# Shaping an antibody interface against glycine reductase

The target, glycine reductase: MRIILFFDQIQSGTGGKEGSNVELAVEKGGIGSYLMFEEYIKEIGGTVIATTYCSDNYFKDNEETVLSKMEGLVNKVKADILLCGPCFNYHNYAEMSSVLADYIQKKTECKPIVVCSEENADVIEKYKNDIVMVKMPKKGGTGLRESLKNMAKVIKKVHNNEKLAVEDNIYL

The starting antibody Fv: VH: QVQLVQSGAEVKKPGSSVKVSCKASGYTFTDHFMHWVRQAPGQGLEWIGVIDPKDDEIAYNQKFKGRATITADKSTSTAYMELSSLRSEDTAVYYCARADDEEGEYHLYLDVWGQGTLVTVSS VL: QIQLTQSPSSLSASVGDRVTITCSASSSVYLMYWYQQKPGKAPKAWIYKTSNLESGVPSRFSGSGSGTDYTLTISSLQPEDFATYYCQQALDYPWTFGGGTKVEIK

Predicted structure:
Amino acid sequence: MRIILFFDQIQSGTGGKEGSNVELAVEKGGIGSYLMFEEYIKEIGGTVIATTYCSDNYFKDNEETVLSKMEGLVNKVKADILLCGPCFNYHNYAEMSSVLADYIQKKTECKPIVVCSEENADVIEKYKNDIVMVKMPKKGGTGLRESLKNMAKVIKKVHNNEKLAVEDNIYL
Amino acid sequence: QVQLVQSGAEVKKPGSSVKVSCKASGYTFTDHFMHWVRQAPGQGLEWIGVIDPKDDEIAYNQKFKGRATITADKSTSTAYMELSSLRSEDTAVYYCARADDEEGEYHLYLDVWGQGTLVTVSS
Amino acid sequence: QIQLTQSPSSLSASVGDRVTITCSASSSVYLMYWYQQKPGKAPKAWIYKTSNLESGVPSRFSGSGSGTDYTLTISSLQPEDFATYYCQQALDYPWTFGGGTKVEIK
Repeated sequence: MRIILFFDQIQSGTGGKEGSNVELAVEKGGIGSYLMFEEYIKEIGGTVIATTYCSDNYFKDNEETVLSKMEGLVNKVKADILLCGPCFNYHNYAEMSSVLADYIQKKTECKPIVVCSEENADVIEKYKNDIVMVKMPKKGGTGLRESLKNMAKVIKKVHNNEKLAVEDNIYL
Repeated sequence: QVQLVQSGAEVKKPGSSVKVSCKASGYTFTDHFMHWVRQAPGQGLEWIGVIDPKDDEIAYNQKFKGRATITADKSTSTAYMELSSLRSEDTAVYYCARADDEEGEYHLYLDVWGQGTLVTVSS
Repeated sequence: QIQLTQSPSSLSASVGDRVTITCSASSSVYLMYWYQQKPGKAPKAWIYKTSNLESGVPSRFSGSGSGTDYTLTISSLQPEDFATYYCQQALDYPWTFGGGTKVEIK
């Protein structure tokens, strides 16, 4: 199972929220917060072949370019899954991830998954019926490891075209 | 100026309870989680638990579950930790500590600490 | 729960010495946090997210590491640096601290 990560400047470790303008970049393999869930991805037979990232500010100003380049990349490397997140409570990351996921799902055979917490209520309500959105705990909340394990299970189910339900801890 | 001011030292008998207060000022109380940490004389730091004052979500260290009660009063910007069924091993300095509030980061740390409250349990 | 082992538990050093304190986690923790505590005082946040210095922390301090193994280094020890240093993980509740490293004047 071939996975591409899509991170913001925080999860990639390349910037902070304030004043960040990190251009779209690609690194081979997993970087940044991937260390947090690497073992769970390996357990489901997944391989993170690349980590893509940009800041929300860069995406806002360069949306068409990011969408086009991401489309080209997922097709070139024959990615099975595009994992956007974990976004946690960062609204702008959840929003750009959902825009990207909706685009990739419509334009490619790659299956996107967005991962965020309930603080992103407006983004969740807009996209939950169109893309797979996995729950995460609120910032500083409980159950992070269990949620990351569940995220990996959902990735496997999506890859295998299995039906998802409320017990899969997704937004419905 | 961010500040956490705790209640004064207490001397307790075994089997009794203690309630330590932590008054917050200089920031929006509901924007930051409040943690409780203790330190026995000459020992390291031990995490007791945390409360989110916004919605009263709480997590306890299992070691203290059933004996520790953490609460928060939004109207006075004050957090409380009560420890019941006290033993001599509970003799420690009890700290409240505020968590950092960084959007986009799940993982937090304790950026501001109270001065500590010495609780002595002796017969 | 994740156990943190600090080494050494204490050390005696002279002003100007390079000091290295290690923190080893029982499982991967992603990021490490460090606190300084002087006798009779509350701990102070010192290093956050492995390598970032808290405001007011002198540049002679540094943090590094990944996965299970992390370090705090003082490049040239100063009189005001004699304290106990604690590592802390915030990946899982219960949050856990290392046992501390007491840095003393030789």

The target site includes a loop from Pro137 to Gly143, where Lys138 and Lys139 precede two glycines. Nearby lie the target's hydrophobic Met36, Phe88 and Leu144, and its positive Lys17 and Arg145.

All structures and outcomes here reflect a model's predictions, not laboratory measurements. Each mutant is compared with the baseline, the best design so far. Numbering runs sequentially along each chain.

## Around the target's lysines

What does heavy-chain Glu103→Asp + light-chain Tyr30→Phe do? It is predicted to weaken binding. The shorter CDR-H3 acid keeps its salt bridge to target Lys17 and adds bonds to Lys139 and Asn89, but stops resting against Lys17 and Tyr90. The CDR-L1 ring loses target Met36. The new polar contacts may not repay the lost packing.

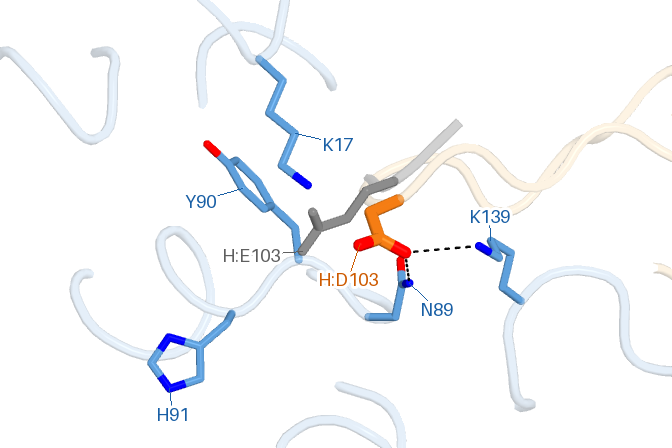
Heavy-chain Glu103→Asp, old side chain gray and new orange, with target Lys17, Asn89, Tyr90 and Lys139 in blue. The close-ups each come from a single predicted structure, whose polar contacts are dashed; the text goes by what most predictions agree on, which may be fewer bonds.

How does heavy-chain Phe33→Tyr + Asp55→Leu fare? Computed binding goes down sharply. The CDR-H1 tyrosine gains a hydrogen bond to target Lys139's backbone, but leucine in CDR-H2 cannot keep the salt bridge to Lys138. Heavy-chain Tyr106 also loses its backbone bond to target Gly140. Either loss could contribute.

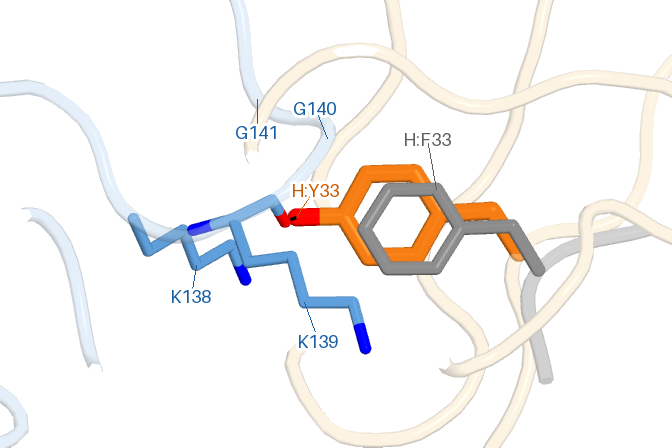
Heavy-chain Phe33→Tyr beside target Lys138 through Gly141.

What if three hydroxyls go, in heavy-chain Tyr106→Phe + Tyr109→Phe + light-chain Tyr30→Phe? This is expected to hurt. Heavy-chain position 106 stays against target Phe88 and Leu144, but loses Lys138 and its hydrogen bonds to Gly140 and Gly141. Heavy-chain position 109 has no lasting contact either way, and the light-chain ring keeps its neighbors.

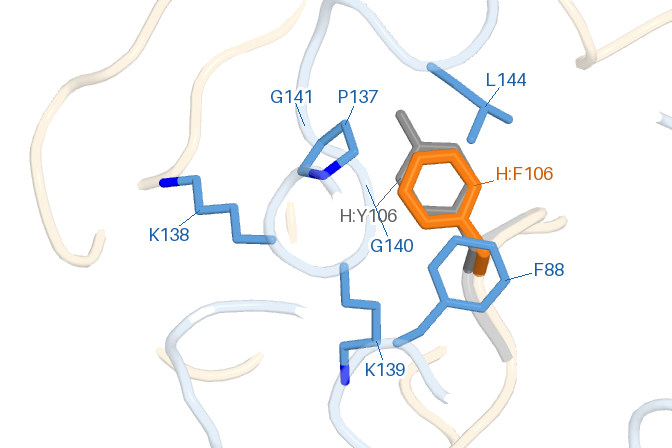
Heavy-chain Tyr106→Phe with target Phe88, Gly140, Gly141 and Leu144.

Can aromatics replace acids, in heavy-chain Asp52→Tyr + Glu57→Trp + Glu102→Trp? The modelled interface deteriorates badly. The first two edits remove salt bridges to target Lys138, with heavy-chain Trp57 settling against target Gly141 and Thr142 instead. The third position only grazes the target, before and after. Bulk seems a poor substitute for charge pairing.

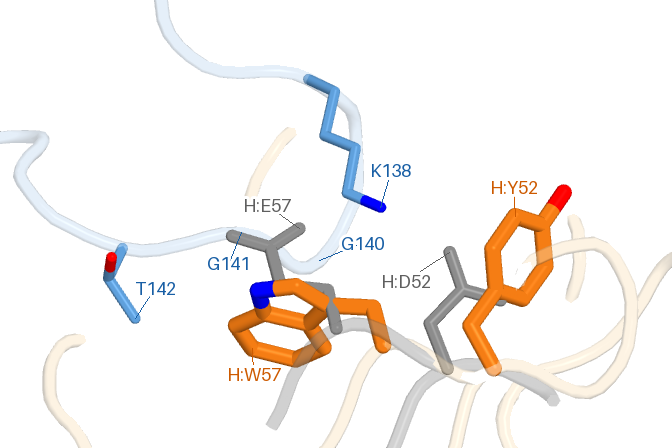
Heavy-chain Glu57→Trp + Asp52→Tyr near target Lys138, Gly141 and Thr142.

What follows from heavy-chain Asp101→Glu + Leu108→Phe? The mutant is computed to be unfavorable. Both larger CDR-H3 residues keep their target partners, Lys139 for the acid and Lys139 and Gly140 for the ring. However, heavy-chain Tyr106 loses target Pro137, Lys138 and its Gly140 backbone bond, suggesting that extra volume displaces it.

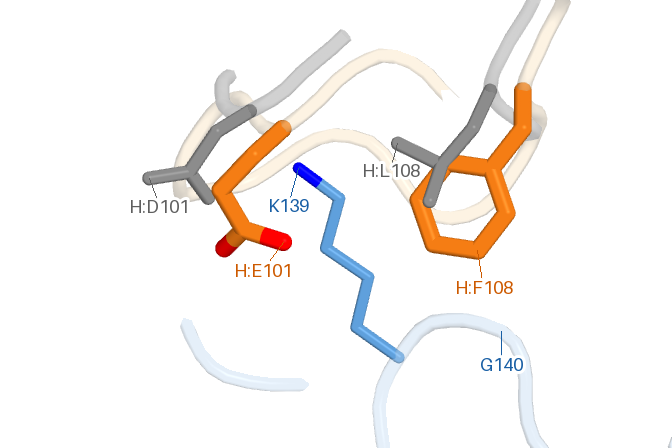
Heavy-chain Leu108→Phe + Asp101→Glu beside target Lys139 and Gly140.

And heavy-chain Asp52→Pro + Leu108→Val + light-chain Leu91→Thr? Computed binding falls. Target Lys138 loses its salt bridges to heavy-chain positions 52 and 57, and the CDR-L3 threonine gives up leucine's contact with target Met36. Valine preserves the packing on target Lys139 and Gly140, so the other edits are likelier causes.

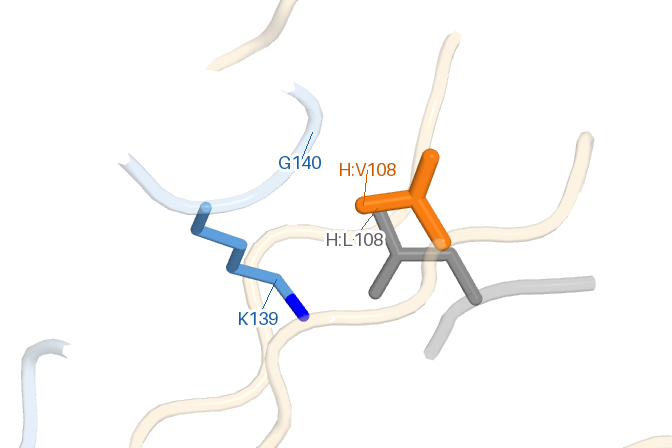
Heavy-chain Leu108→Val beside target Lys139 and Gly140.

## Along the glycine-rich loop

Where does heavy-chain Phe33→Ser + Tyr106→Phe lead? Predicted binding is about unchanged, and the starting design remains the baseline. Serine lets go of target Gly140, while the new phenylalanine lies against that glycine without tyrosine's hydrogen bonds to the loop. Those bonds appear dispensable in this setting.

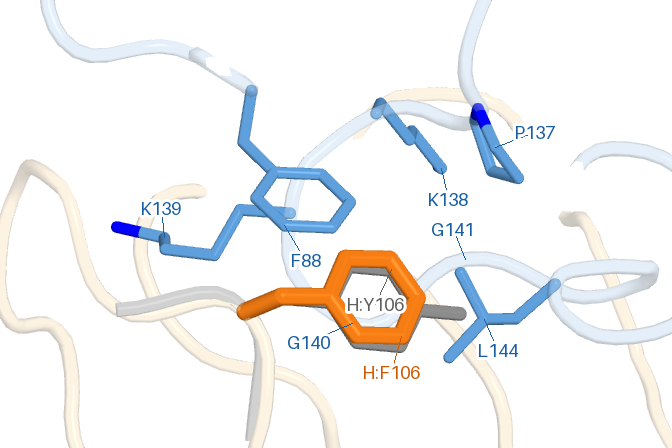
Heavy-chain Tyr106→Phe among target Phe88, Pro137, Gly140 and Leu144.

What about heavy-chain Tyr106→Phe + Leu108→Ser? This pair is predicted to strengthen binding and becomes the baseline. Phenylalanine loses the bond to target Gly141 but keeps the hydrophobic contacts and the Gly140 backbone bond. Serine gives up leucine's packing and only brushes target Lys139, which switches its salt bridge from heavy-chain Asp101 to Asp100 and bonds to the backbone of heavy-chain Glu105. The smaller residue may give the lysine room to settle.

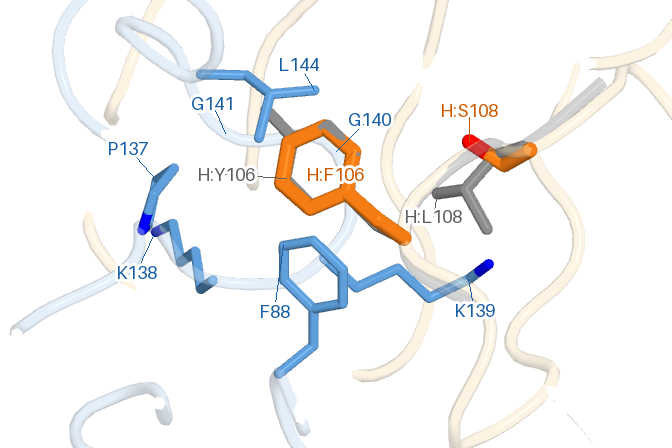
Heavy-chain Tyr106→Phe + Leu108→Ser with target Phe88, Lys139, Gly140 and Leu144.

How does heavy-chain Asp101→Gln + Glu105→Tyr + light-chain Tyr93→Asp compare? Computed binding goes up, and all three edits carry forward. Glutamine rests against target Lys139, while the new tyrosine keeps the backbone bond to it and adds contact with Ile10. In CDR-L3, aspartate bonds to the backbone of target Gly143 instead of Gly140. Heavy-chain His35 now bonds to target Gly140 and heavy-chain Trp47 meets target Thr142, perhaps using space the old ring vacates.

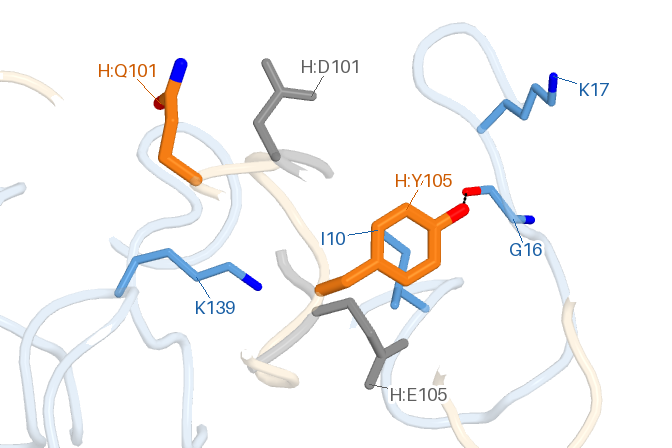
Heavy-chain Glu105→Tyr + Asp101→Gln with target Ile10, Lys17 and Lys139.

What comes of heavy-chain Phe33→Gln + light-chain Ala90→Met? Computed binding holds roughly level, and neither edit is kept. Glutamine trades the ring's broad contact with target Lys138 through Gly141 for a bond to Lys139's backbone, still touching Gly140. The light-chain position only skims target Leu144 with either residue.

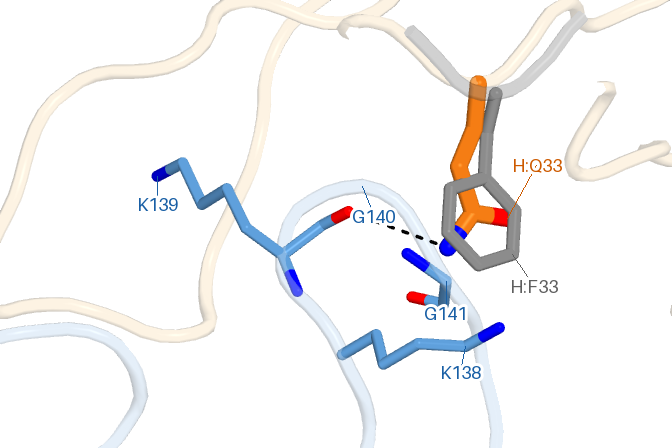
Heavy-chain Phe33→Gln beside target Lys138 through Gly141.

## The CDR-H3 tip and its neighbors

What is the effect of heavy-chain Gln101→Glu + Gly104→Glu + light-chain Tyr30→Phe? It is expected to hurt greatly. The first glutamate slips from target Lys139, and the second exchanges glycine's backbone bond to Asn89 for contact with Ile10. Heavy-chain Asp100 loses its salt bridge, and the light-chain ring loses target Ser33 and Leu35. The tip may need glycine's flexibility, though that edit is not isolated.

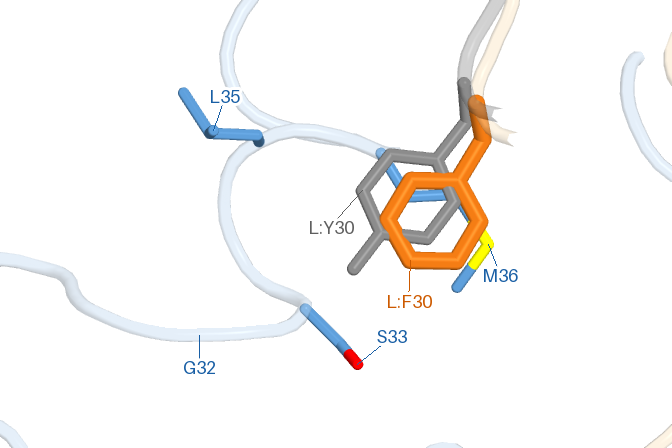
Light-chain Tyr30→Phe with target Gly32, Ser33, Leu35 and Met36.

How does the tip respond to heavy-chain Tyr105→Val + His107→Pro? The modelled interface improves, giving a new baseline. Valine drops target Ile10 but retains the backbone bond to Lys139. Proline replaces histidine's backbone bond to that lysine with packing against target Leu144, and heavy-chain Phe106 and Ser108 gain contacts with the lysine. Proline may stiffen the loop in a suitable shape.

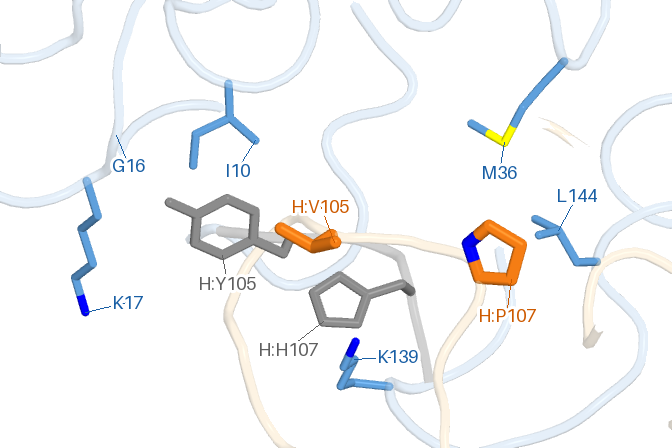
Heavy-chain Tyr105→Val + His107→Pro with target Ile10, Lys139 and Leu144.

## Where the heavy and light chains meet

What happens with heavy-chain Ser108→Trp + light-chain Asp93→Glu? The mutant is computed to be strongly unfavorable. Tryptophan covers target Lys139 through Gly141 and bonds to Gly141, but forfeits serine's hydrogen bonds to Lys139 and Gly140. Glutamate keeps aspartate's contacts, while light-chain Ile2 and Ser27 lose target Arg145. Larger side chains may shift how the loop sits.

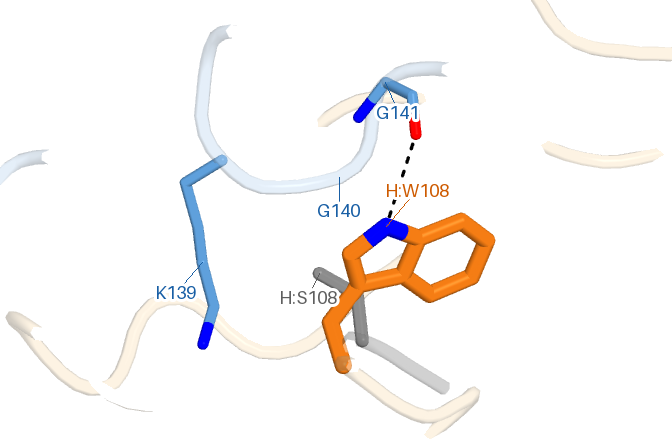
Heavy-chain Ser108→Trp beside target Lys139, Gly140 and Gly141.

What does light-chain Asp93→Tyr + Trp95→Leu bring? It is predicted to weaken binding substantially. Tyrosine bonds to target Gly140 again instead of Gly143, and leucine loses tryptophan's contact with Thr142. Heavy-chain His35 and Trp47 also disengage, consistent with the tyrosine competing with them for the loop.

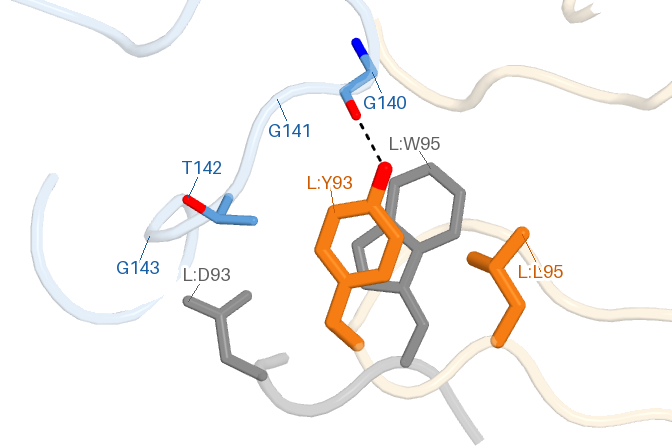
Light-chain Asp93→Tyr + Trp95→Leu along target Gly140 through Gly143.

And heavy-chain Phe33→Tyr + light-chain Asp93→Arg? Computed binding goes down. The ring keeps its neighbors, while arginine bonds to target Thr142 instead of Gly143's backbone. A positive charge may suit this basic site poorly, but the contacts do not settle the cause.

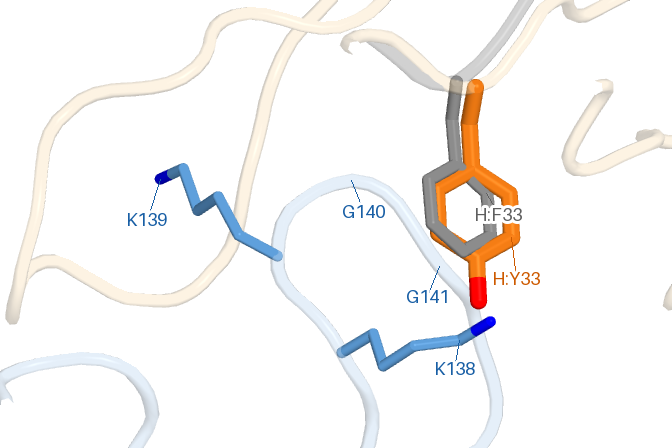
Heavy-chain Phe33→Tyr against target Lys138 through Gly141.

## The whole interface

The best design carries heavy-chain Asp101→Gln + Glu105→Val + Tyr106→Phe + His107→Pro + Leu108→Ser + light-chain Tyr93→Asp, and is predicted to bind far more strongly than the start.

Its sequence: VH: QVQLVQSGAEVKKPGSSVKVSCKASGYTFTDHFMHWVRQAPGQGLEWIGVIDPKDDEIAYNQKFKGRATITADKSTSTAYMELSSLRSEDTAVYYCARADQEEGVFPSYLDVWGQGTLVTVSS VL: QIQLTQSPSSLSASVGDRVTITCSASSSVYLMYWYQQKPGKAPKAWIYKTSNLESGVPSRFSGSGSGTDYTLTISSLQPEDFATYYCQQALDDPWTFGGGTKVEIK

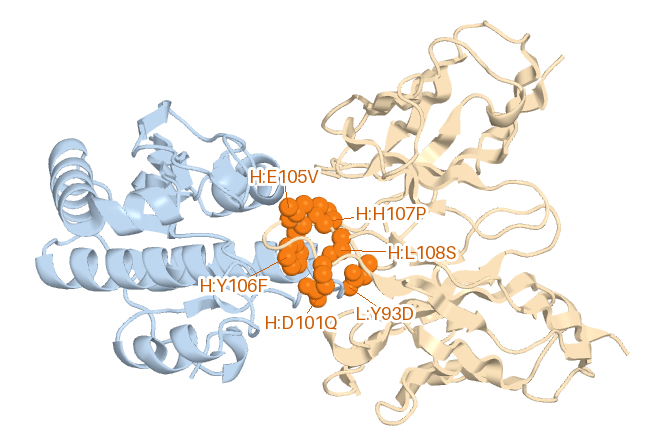
The final complex, with the target pale blue, the binder pale orange and the side chains that differ from the start as orange spheres.

Every mutant combines edits, so preferences at single positions remain inferences. The predictions favor acids facing the target's positive residues: heavy-chain Asp52, Asp55 and Glu57 at target Lys138, heavy-chain Asp100 at target Lys139, heavy-chain Glu103 at target Lys17, and light-chain Asp92 at target Arg145.

They also favor hydrophobic packing, with heavy-chain Phe106 and Pro107 on the target's Phe88 and Leu144 patch, light-chain Tyr30 and Leu91 on target Met36, and light-chain Trp95 on target Thr142. Beside the glycine-rich loop they prefer small polar residues, heavy-chain Ser108 and light-chain Asp93, while heavy-chain position 33 appears to tolerate serine or glutamine.

They disfavor combinations that strip acids from CDR-H2, put large residues at heavy-chain 108 or light-chain 93, replace heavy-chain Gly104, or remove the hydroxyl of light-chain Tyr30.